The surface covered by the nanobody combined helices, a short strand and the loop leading into it, with aliphatic, aromatic and charged side chains lying close together. It belonged to the N-terminal MTTase domain of tRNA-2-methylthio-N(6)-dimethylallyladenosine synthase from Opitutus terrae.

Target sequence: NRVHIKTYGCQMNERDSEAVAAMLRARGYRIVADENDCDILLLNTCSVRDAAEQKAIGKAGYLQQRKKKQPDFVLGILGCMAQNRGASLLDQLPDVDLIVGTQKFHQVPGYLDNLRA

Starting nanobody: EVQLVESGGGLVQPGGSLRLSCAASGFSFSSLSIIHWVRRAPGKGEELVARIYLRTGRTYYADSVKGRFTISADISKNTAYLQMNSLRVEDTAVYYCARTEYVSLGGAIIRRSTHWGQGTLVTVSS

A model of the two together, with the target as the first chain:
């Protein structure tokens, strides 16, 4: 139940990350500062600039490899990139567990509960 | 009962061809399915050989097999295929088919499951 939220982009993304963190704490998830100490890693991403988007995709690609050594590791993509690209992210990131756009952030705790069930 | 069953493996000479099949029963492939072919050679780890994303038909191939292998799927038959041409001794491995299924819940895309087959042995030897 250890969750790390890595936030890319603007002030609005930071506020969204704090809101998601608060909802997760209320559900009994523990927010951790070290991405290497988590069971769940959520990338809150912005698609404002192509270079920033490619950095986030690259990071997600690297993180997918973690599942080889930590099979219960959960990787999620949140934010504008998730909102804009939706299922098309699976073309590049076929091992990601969760893609949630900005309009559905309030449902992230429920989605994580379903993934763990 | 949910199953993926690989078939089509066997012994073949270098330069030969084989076509592997991966049939699903107990569930259906969908547009949010990703089909993977993964191989494990003796004494080696897993290597992703090919993927097909059924939403768009987009494919991926490992550099070691590009131009020689072709992945495809027939959703109506719940079957995926790996056409292997110009086989080399280093292609010798157990080949596994896997399917990752996603669902759309209110616009969110959530991984539901990954299923693996039992594998089929391909031996390339003169």

Residues were numbered sequentially along each chain, not by an antibody scheme. All structures and outcomes came from a predictive model, and real binding may differ. Each mutant was made from the working design, the best sequence up to that point.

## Mutant 1: I109L/R111H

In the binder's CDR3, Ile109 rested against target Ala87 and Ile99, while Arg111 formed a salt bridge with target Asp97. Both also made backbone hydrogen bonds to the target. I109L/R111H was predicted to leave the nanobody a far weaker binder and was discarded. No reliable binding mode emerged. Altered branching at 109 or the loss of a long cation at 111 may have been responsible.

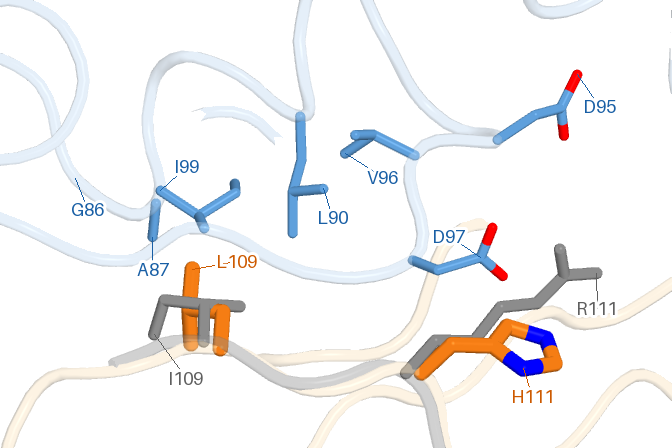
I109L/R111H near target Ala87, Asp97 and Ile99, with old side chains gray, new ones orange and target residues blue. Dashes in these pictures mark polar contacts in a single prediction; the text follows the consensus of the predictions, so the two can differ.

## Mutant 2: R58T

Binder Arg58, in CDR2, only grazed target Asp91. The modelled interaction of the R58T variant gained strength, and it became the working design. Thr58 also scarcely reached Asp91, but binder Thr56 acquired a hydrogen bond to it, suggesting that the smaller residue let its neighbour approach the carboxylate.

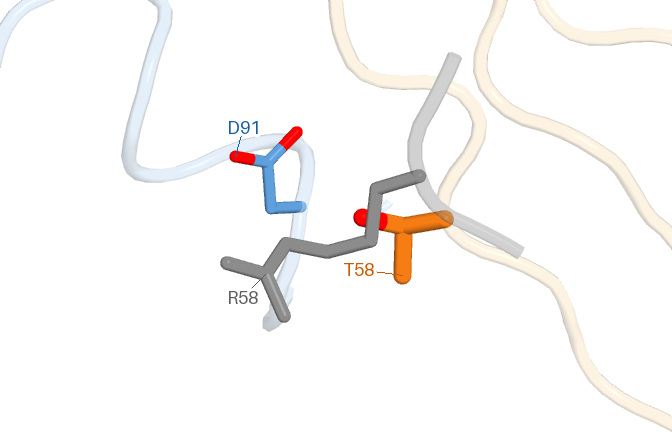
R58T beside target Asp91.

## Mutant 3: R111K

Binder Arg111 paired with target Asp97 while lying near the positive charge of target Lys67. Following R111K, the nanobody was expected to bind about as strongly as before, and arginine stayed. Lysine preserved both the salt bridge and the backbone hydrogen bond, so either cation appeared adequate.

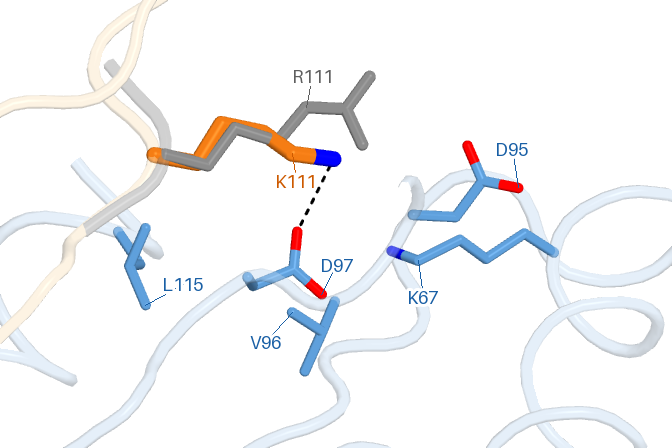
R111K near target Lys67 and Asp97.

## Mutant 4: S31P/E101A/A108V

Binder Ser31 in CDR1 and Glu101 in CDR3 had no persistent target contact, whereas Ala108 in CDR3 touched target Val100 and Tyr111. Predicted binding after S31P/E101A/A108V was stronger, and all three edits were kept. The new valine also reached target Lys104, and binder Thr58 and Arg111 gained hydrogen bonds to target Asp91 and the Asp95 backbone, respectively. This mutant alone could not assign the credit.

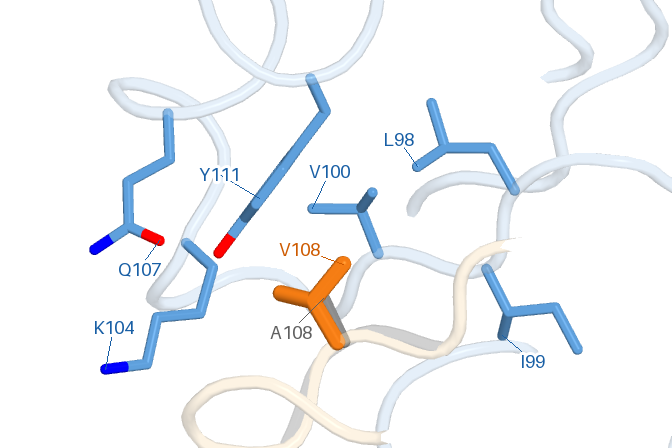
A108V among target Val100, Lys104 and Tyr111.

## Mutant 5: V108A

This reversion trimmed binder Val108, which lay against target Val100, Lys104 and Tyr111. With V108A, computed affinity stayed roughly where it was, and valine was retained. Alanine touched only Tyr111, so the extra packing seemed dispensable. The preceding gain probably owed more to S31P or E101A, perhaps through loop conformation.

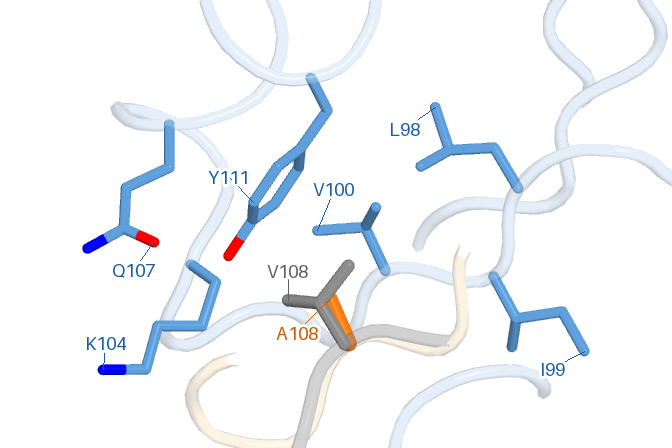
V108A facing target Val100, Lys104 and Tyr111.

## Mutant 6: Y102L

Binder Tyr102, in CDR3, leaned on target Leu90 and hydrogen-bonded to the backbone of Pro94 and Val96. Y102L left a far weaker binder in the prediction and was dropped. The complex could not be modelled with confidence, plausibly because leucine had neither the ring nor the polar tip that engaged this loop.

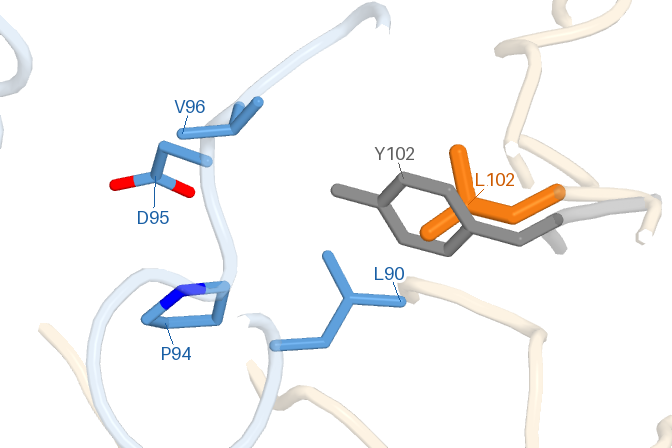
Y102L near target Leu90, Pro94 and Val96.

## Mutant 7: Y53F/T58R

In CDR2, binder Tyr53 covered target Leu90 and Asp91 and hydrogen-bonded to the Ala87 backbone, while binder Thr58 bonded to Asp91. The predicted interaction of the Y53F/T58R variant lost strength against the working design, which stood. Phe53 kept the packing, and binder Arg55 and Arg58 formed salt bridges with Asp91, but binder Thr56 lost its hold there. Short hydroxyl donors may have suited this aspartate better than additional charge.

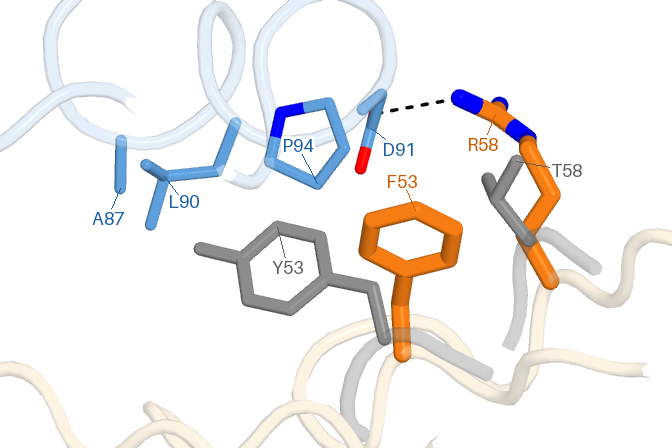
Y53F/T58R around target Ala87, Leu90 and Asp91.

## Mutant 8: R51L/Y102W/I109V

Binder Arg51, in CDR2, touched target Pro94, Tyr102 held the same target loop, and Ile109 met target Ala87 and Ile99. Following R51L/Y102W/I109V, the nanobody was predicted to bind far more weakly, and the edits were rejected. Without a dependable structure, the cause remained open, although tryptophan could have crowded the loop and valine left a gap.

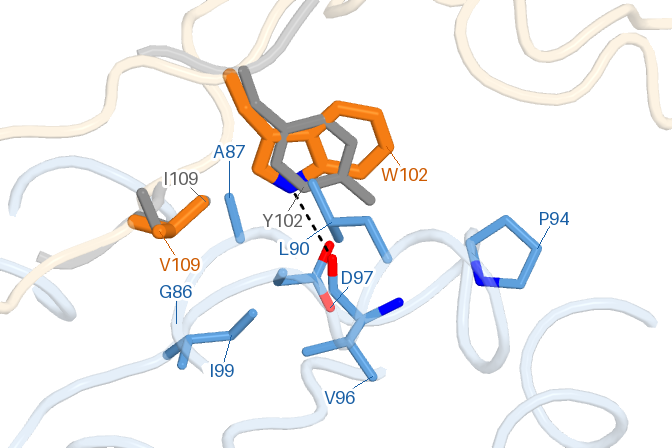
I109V and Y102W near target Leu90, Pro94 and Ile99.

## Mutant 9: I109Y/I110H

Binder Ile109 lay on target Ala87 and Ile99, and its neighbour Ile110 on target Tyr111 and Leu115. Computed binding after I109Y/I110H was far weaker, so both isoleucines remained. No trustworthy placement was found. Larger, more polar rings probably fitted poorly on these hydrophobic surfaces.

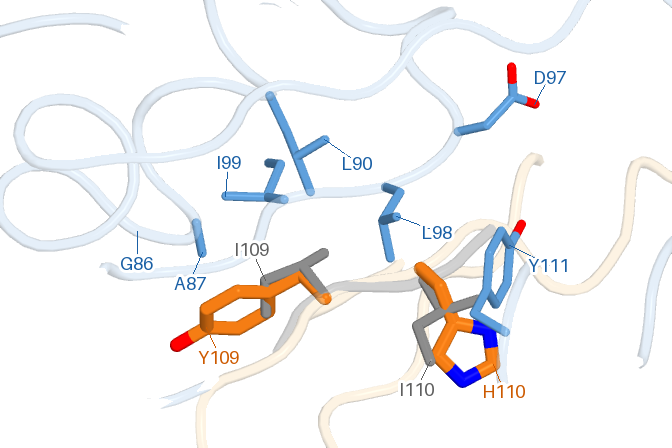
I109Y/I110H beside target Ala87, Ile99 and Tyr111.

## Mutant 10: I34F

Binder Ile34, in CDR1, contacted target Pro94. With I34F, predicted affinity stayed about level, and the edit was not adopted. The ring extended to target Leu90, and binder Arg55 gained a salt bridge to target Asp91, but hydrogen bonds lost from binder Leu105 and Arg111 may have offset these additions.

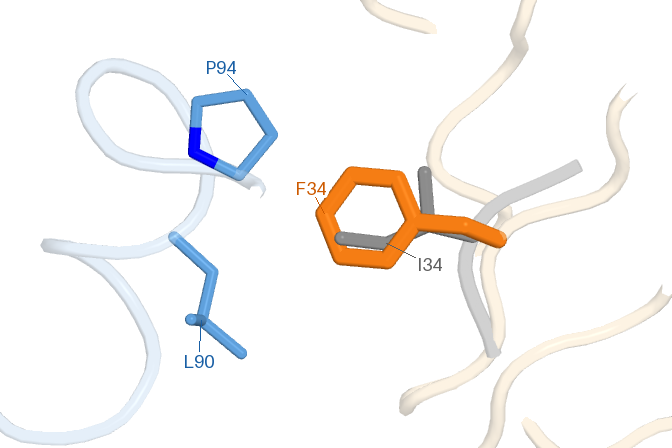
I34F against target Leu90 and Pro94.

## Mutant 11: Y53L/T56S

Binder Tyr53 packed against target Leu90 and Asp91 and bonded to the Ala87 backbone, while binder Thr56 hydrogen-bonded to Asp91. Y53L/T56S was predicted to leave the nanobody a stronger binder and was carried forward. Leu53 kept the packing without the backbone bond, and Ser56 kept its hydrogen bond. No new contact explained the gain, though smaller side chains may have fitted more comfortably.

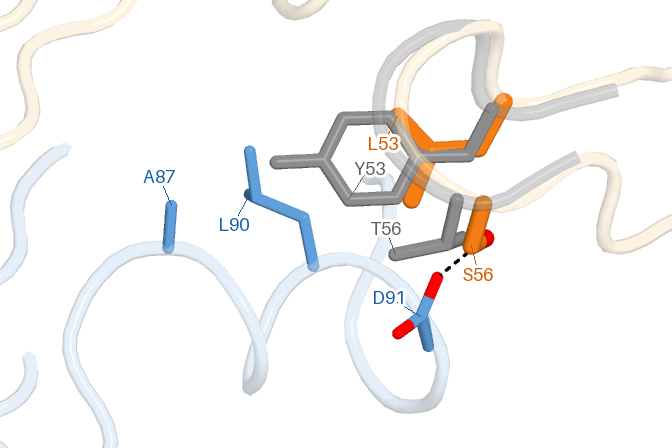
Y53L/T56S near target Ala87, Leu90 and Asp91.

## Mutant 12: I34F/R111K

Binder Ile34 still touched target Pro94, and Arg111 engaged target Asp97 and the Asp95 backbone. The modelled interaction of the I34F/R111K variant gained strength, making it the working design. Phe34 added contact with target Leu90, and Lys111 preserved the arginine's interactions. Each edit had been neutral alone in an earlier background, so the benefit apparently depended on their combination or on intervening edits.

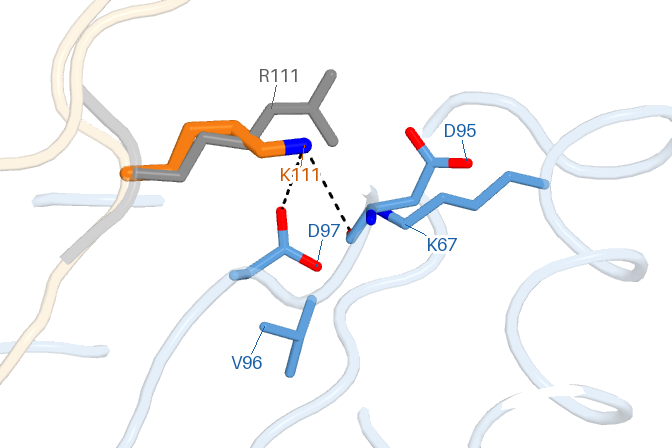
R111K beside target Lys67, Asp95 and Asp97.

## Mutant 13: S56T/Y102F

Binder Ser56 hydrogen-bonded to target Asp91, and Tyr102 to the target backbone at Pro94 and Val96. Following S56T/Y102F, the nanobody was expected to bind more weakly, and neither edit was kept. Thr56 maintained its bond, whereas Phe102 packed against target Leu90 and Val96 without bonding to the backbone. The missing hydroxyl was the likelier cause, although it was not tested alone.

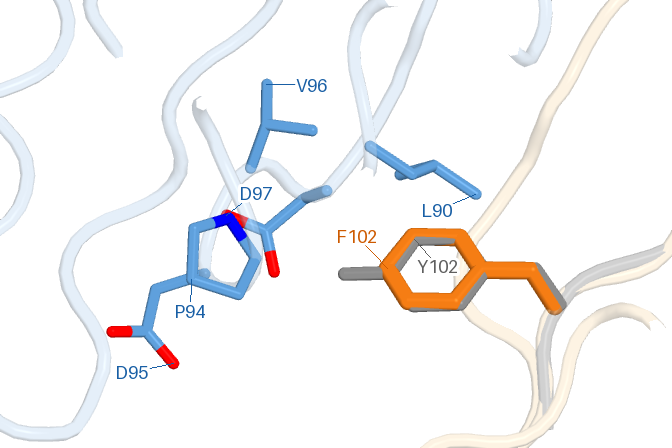
Y102F near target Leu90, Pro94 and Val96.

## Mutant 14: L32K/V108F/I110M

Binder Leu32, in CDR1, brushed target Ala87 and Leu90. Binder Val108 met target Val100, Lys104 and Tyr111, and Ile110 met target Tyr111 and Leu115. Predicted binding after L32K/V108F/I110M was weaker, and the mutant was set aside. Lys32 touched Ala87 and Phe108 spread over more of the target, but Met110 lost Leu115. Broader coverage perhaps failed to repay that loss or the new charge.

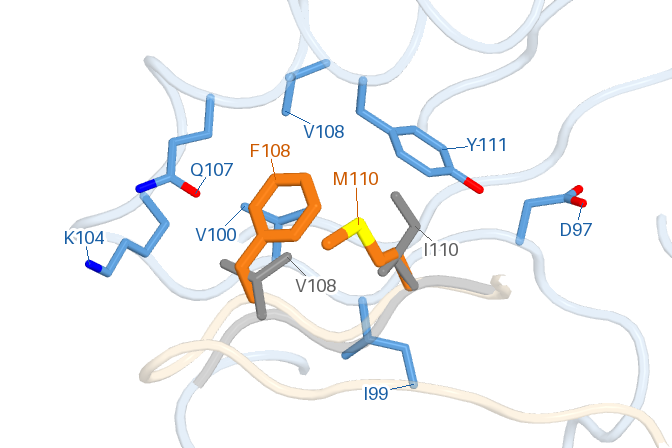
V108F/I110M among target Val100, Lys104 and Tyr111.

## Mutant 15: L53N/Y102K

Binder Leu53 and Tyr102 both rested on target Leu90, with the tyrosine also bonding to the loop backbone. With L53N/Y102K, computed affinity fell sharply, and the working design stood. Asn53 exchanged its packing for a hydrogen bond to target Asp91. Lys102 retained the backbone bonds, but binder Lys111 lost its salt bridge. Polar contacts seemingly could not replace hydrophobic bulk around Leu90.

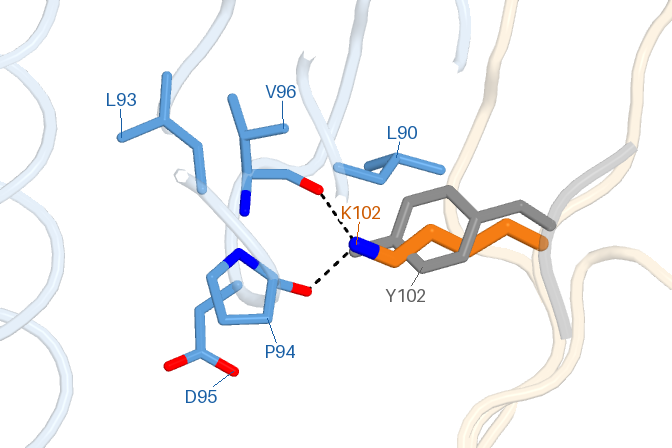
Y102K beside target Leu90, Pro94 and Val96.

## Mutant 16: S30E

Binder Ser30, in CDR1, made no lasting contact with the target. S30E left an about equally good binder in the model and was not retained. Glutamate likewise found no partner, which probably explained the tolerance.

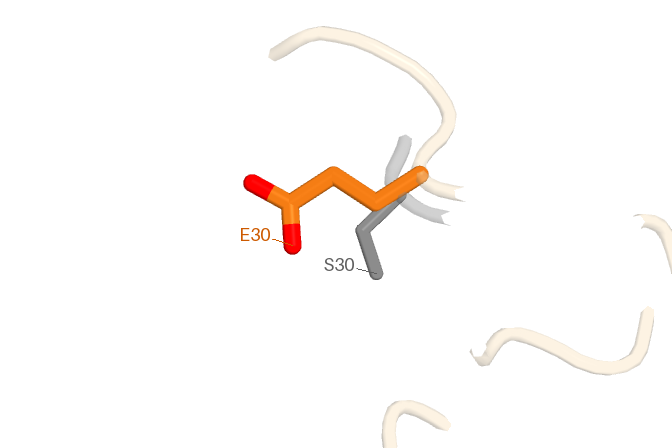
S30E, with no target residue close enough to draw.

## Mutant 17: S30H/R55Y

Binder Ser30 lay off the interface, whereas Arg55 in CDR2 touched target Ala87 and formed a salt bridge with Asp91. The predicted interaction of the S30H/R55Y variant lost strength, and it was discarded. Neither new residue engaged the target consistently, pointing to the lost arginine contacts as the probable cause.

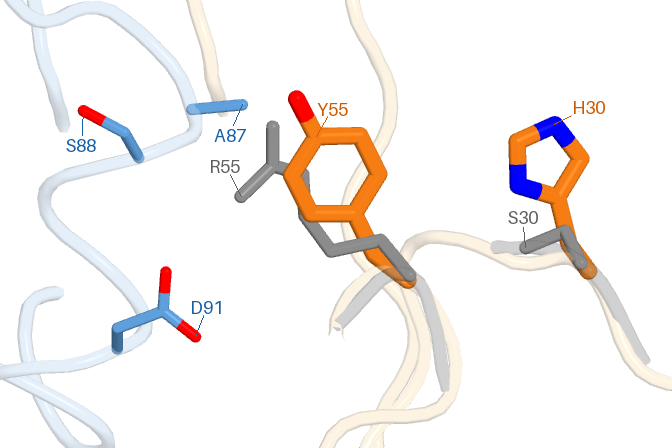
S30H/R55Y, shown with target Ala87, Ser88 and Asp91.

## Mutant 18: L53H/T58Y/L105M

Binder Leu53 covered target Leu90 and Asp91, Thr58 hydrogen-bonded to that aspartate, and Leu105 in CDR3 skimmed target Tyr111. Following L53H/T58Y/L105M, the nanobody was predicted to bind far more weakly, and the edits were dropped. His53 bonded to Asp91 but left Leu90, Tyr58 merely touched Asp91, and binder Arg55 lost its salt bridge. Disruption of CDR2 probably outweighed the closer packing of Met105 on Tyr111.

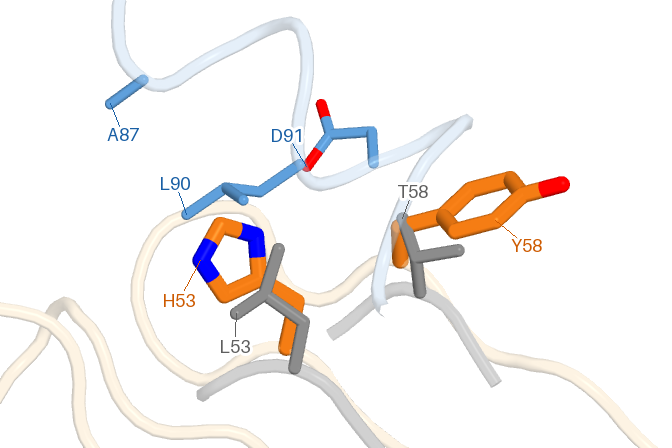
L53H/T58Y around target Leu90 and Asp91.

## Mutant 19: L32W/V108W

Binder Leu32 lightly touched target Ala87 and Leu90, while binder Val108 sat against target Val100, Lys104 and Tyr111. Modelled binding after L32W/V108W was far weaker, and the mutant was rejected. Trp32 met Ala87, and Trp108 added hydrogen bonds to target Gln107 and Tyr111. However, binder Ile109 and Ile110 lost their packing on target Ile99 and Tyr111, respectively, suggesting that the added bulk displaced CDR3.

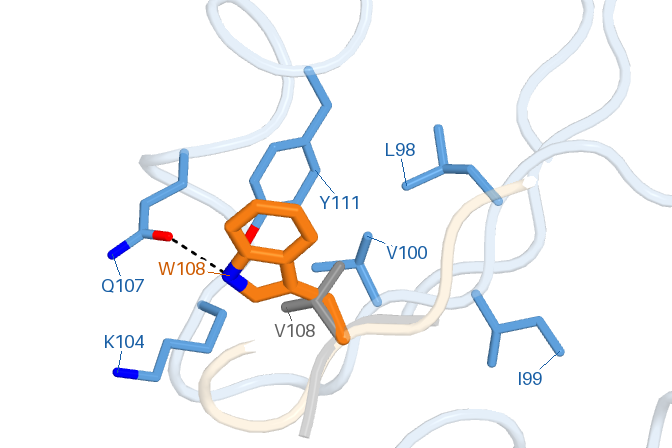
V108W near target Val100, Gln107 and Tyr111.

## The resulting interface

Mutant 12 was the best design overall, with a confidently modelled interface and far stronger predicted binding than the start. It carried S31P/I34F/Y53L/T56S/R58T/E101A/A108V/R111K.

Final sequence: EVQLVESGGGLVQPGGSLRLSCAASGFSFSPLSFIHWVRRAPGKGEELVARILLRSGTTYYADSVKGRFTISADISKNTAYLQMNSLRVEDTAVYYCARTAYVSLGGVIIKRSTHWGQGTLVTVSS

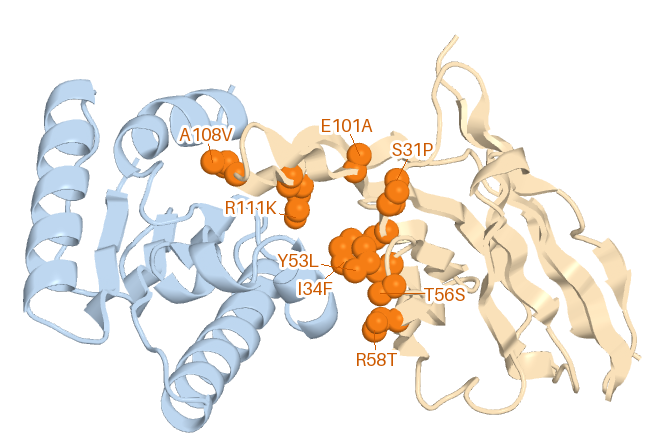
The final complex, with the target pale blue, the binder pale orange and side chains differing from the start as orange spheres.

The predictions favored hydrophobic cover for target Leu90 and Pro94, supplied by binder Phe34 and Leu53, together with a tyrosine at 102 that combined ring packing with hydrogen bonds to the loop backbone. Target Asp91 was best served by binder Arg55 and small hydroxyl residues at 56 and 58. Along the target strand, the preferred binder had a small nonpolar residue at 108, isoleucines at 109 and 110, and lysine or arginine at 111 facing target Asp97.

The changes to avoid, mostly inferred from combined edits, were replacement of binder Tyr102, Ile109 or Ile110, asparagine or histidine at 53, bulky residues at 58 or 108, and loss of positive charge at 55 or 111. Extra contacts elsewhere did not rescue predicted binding once these interactions were disturbed.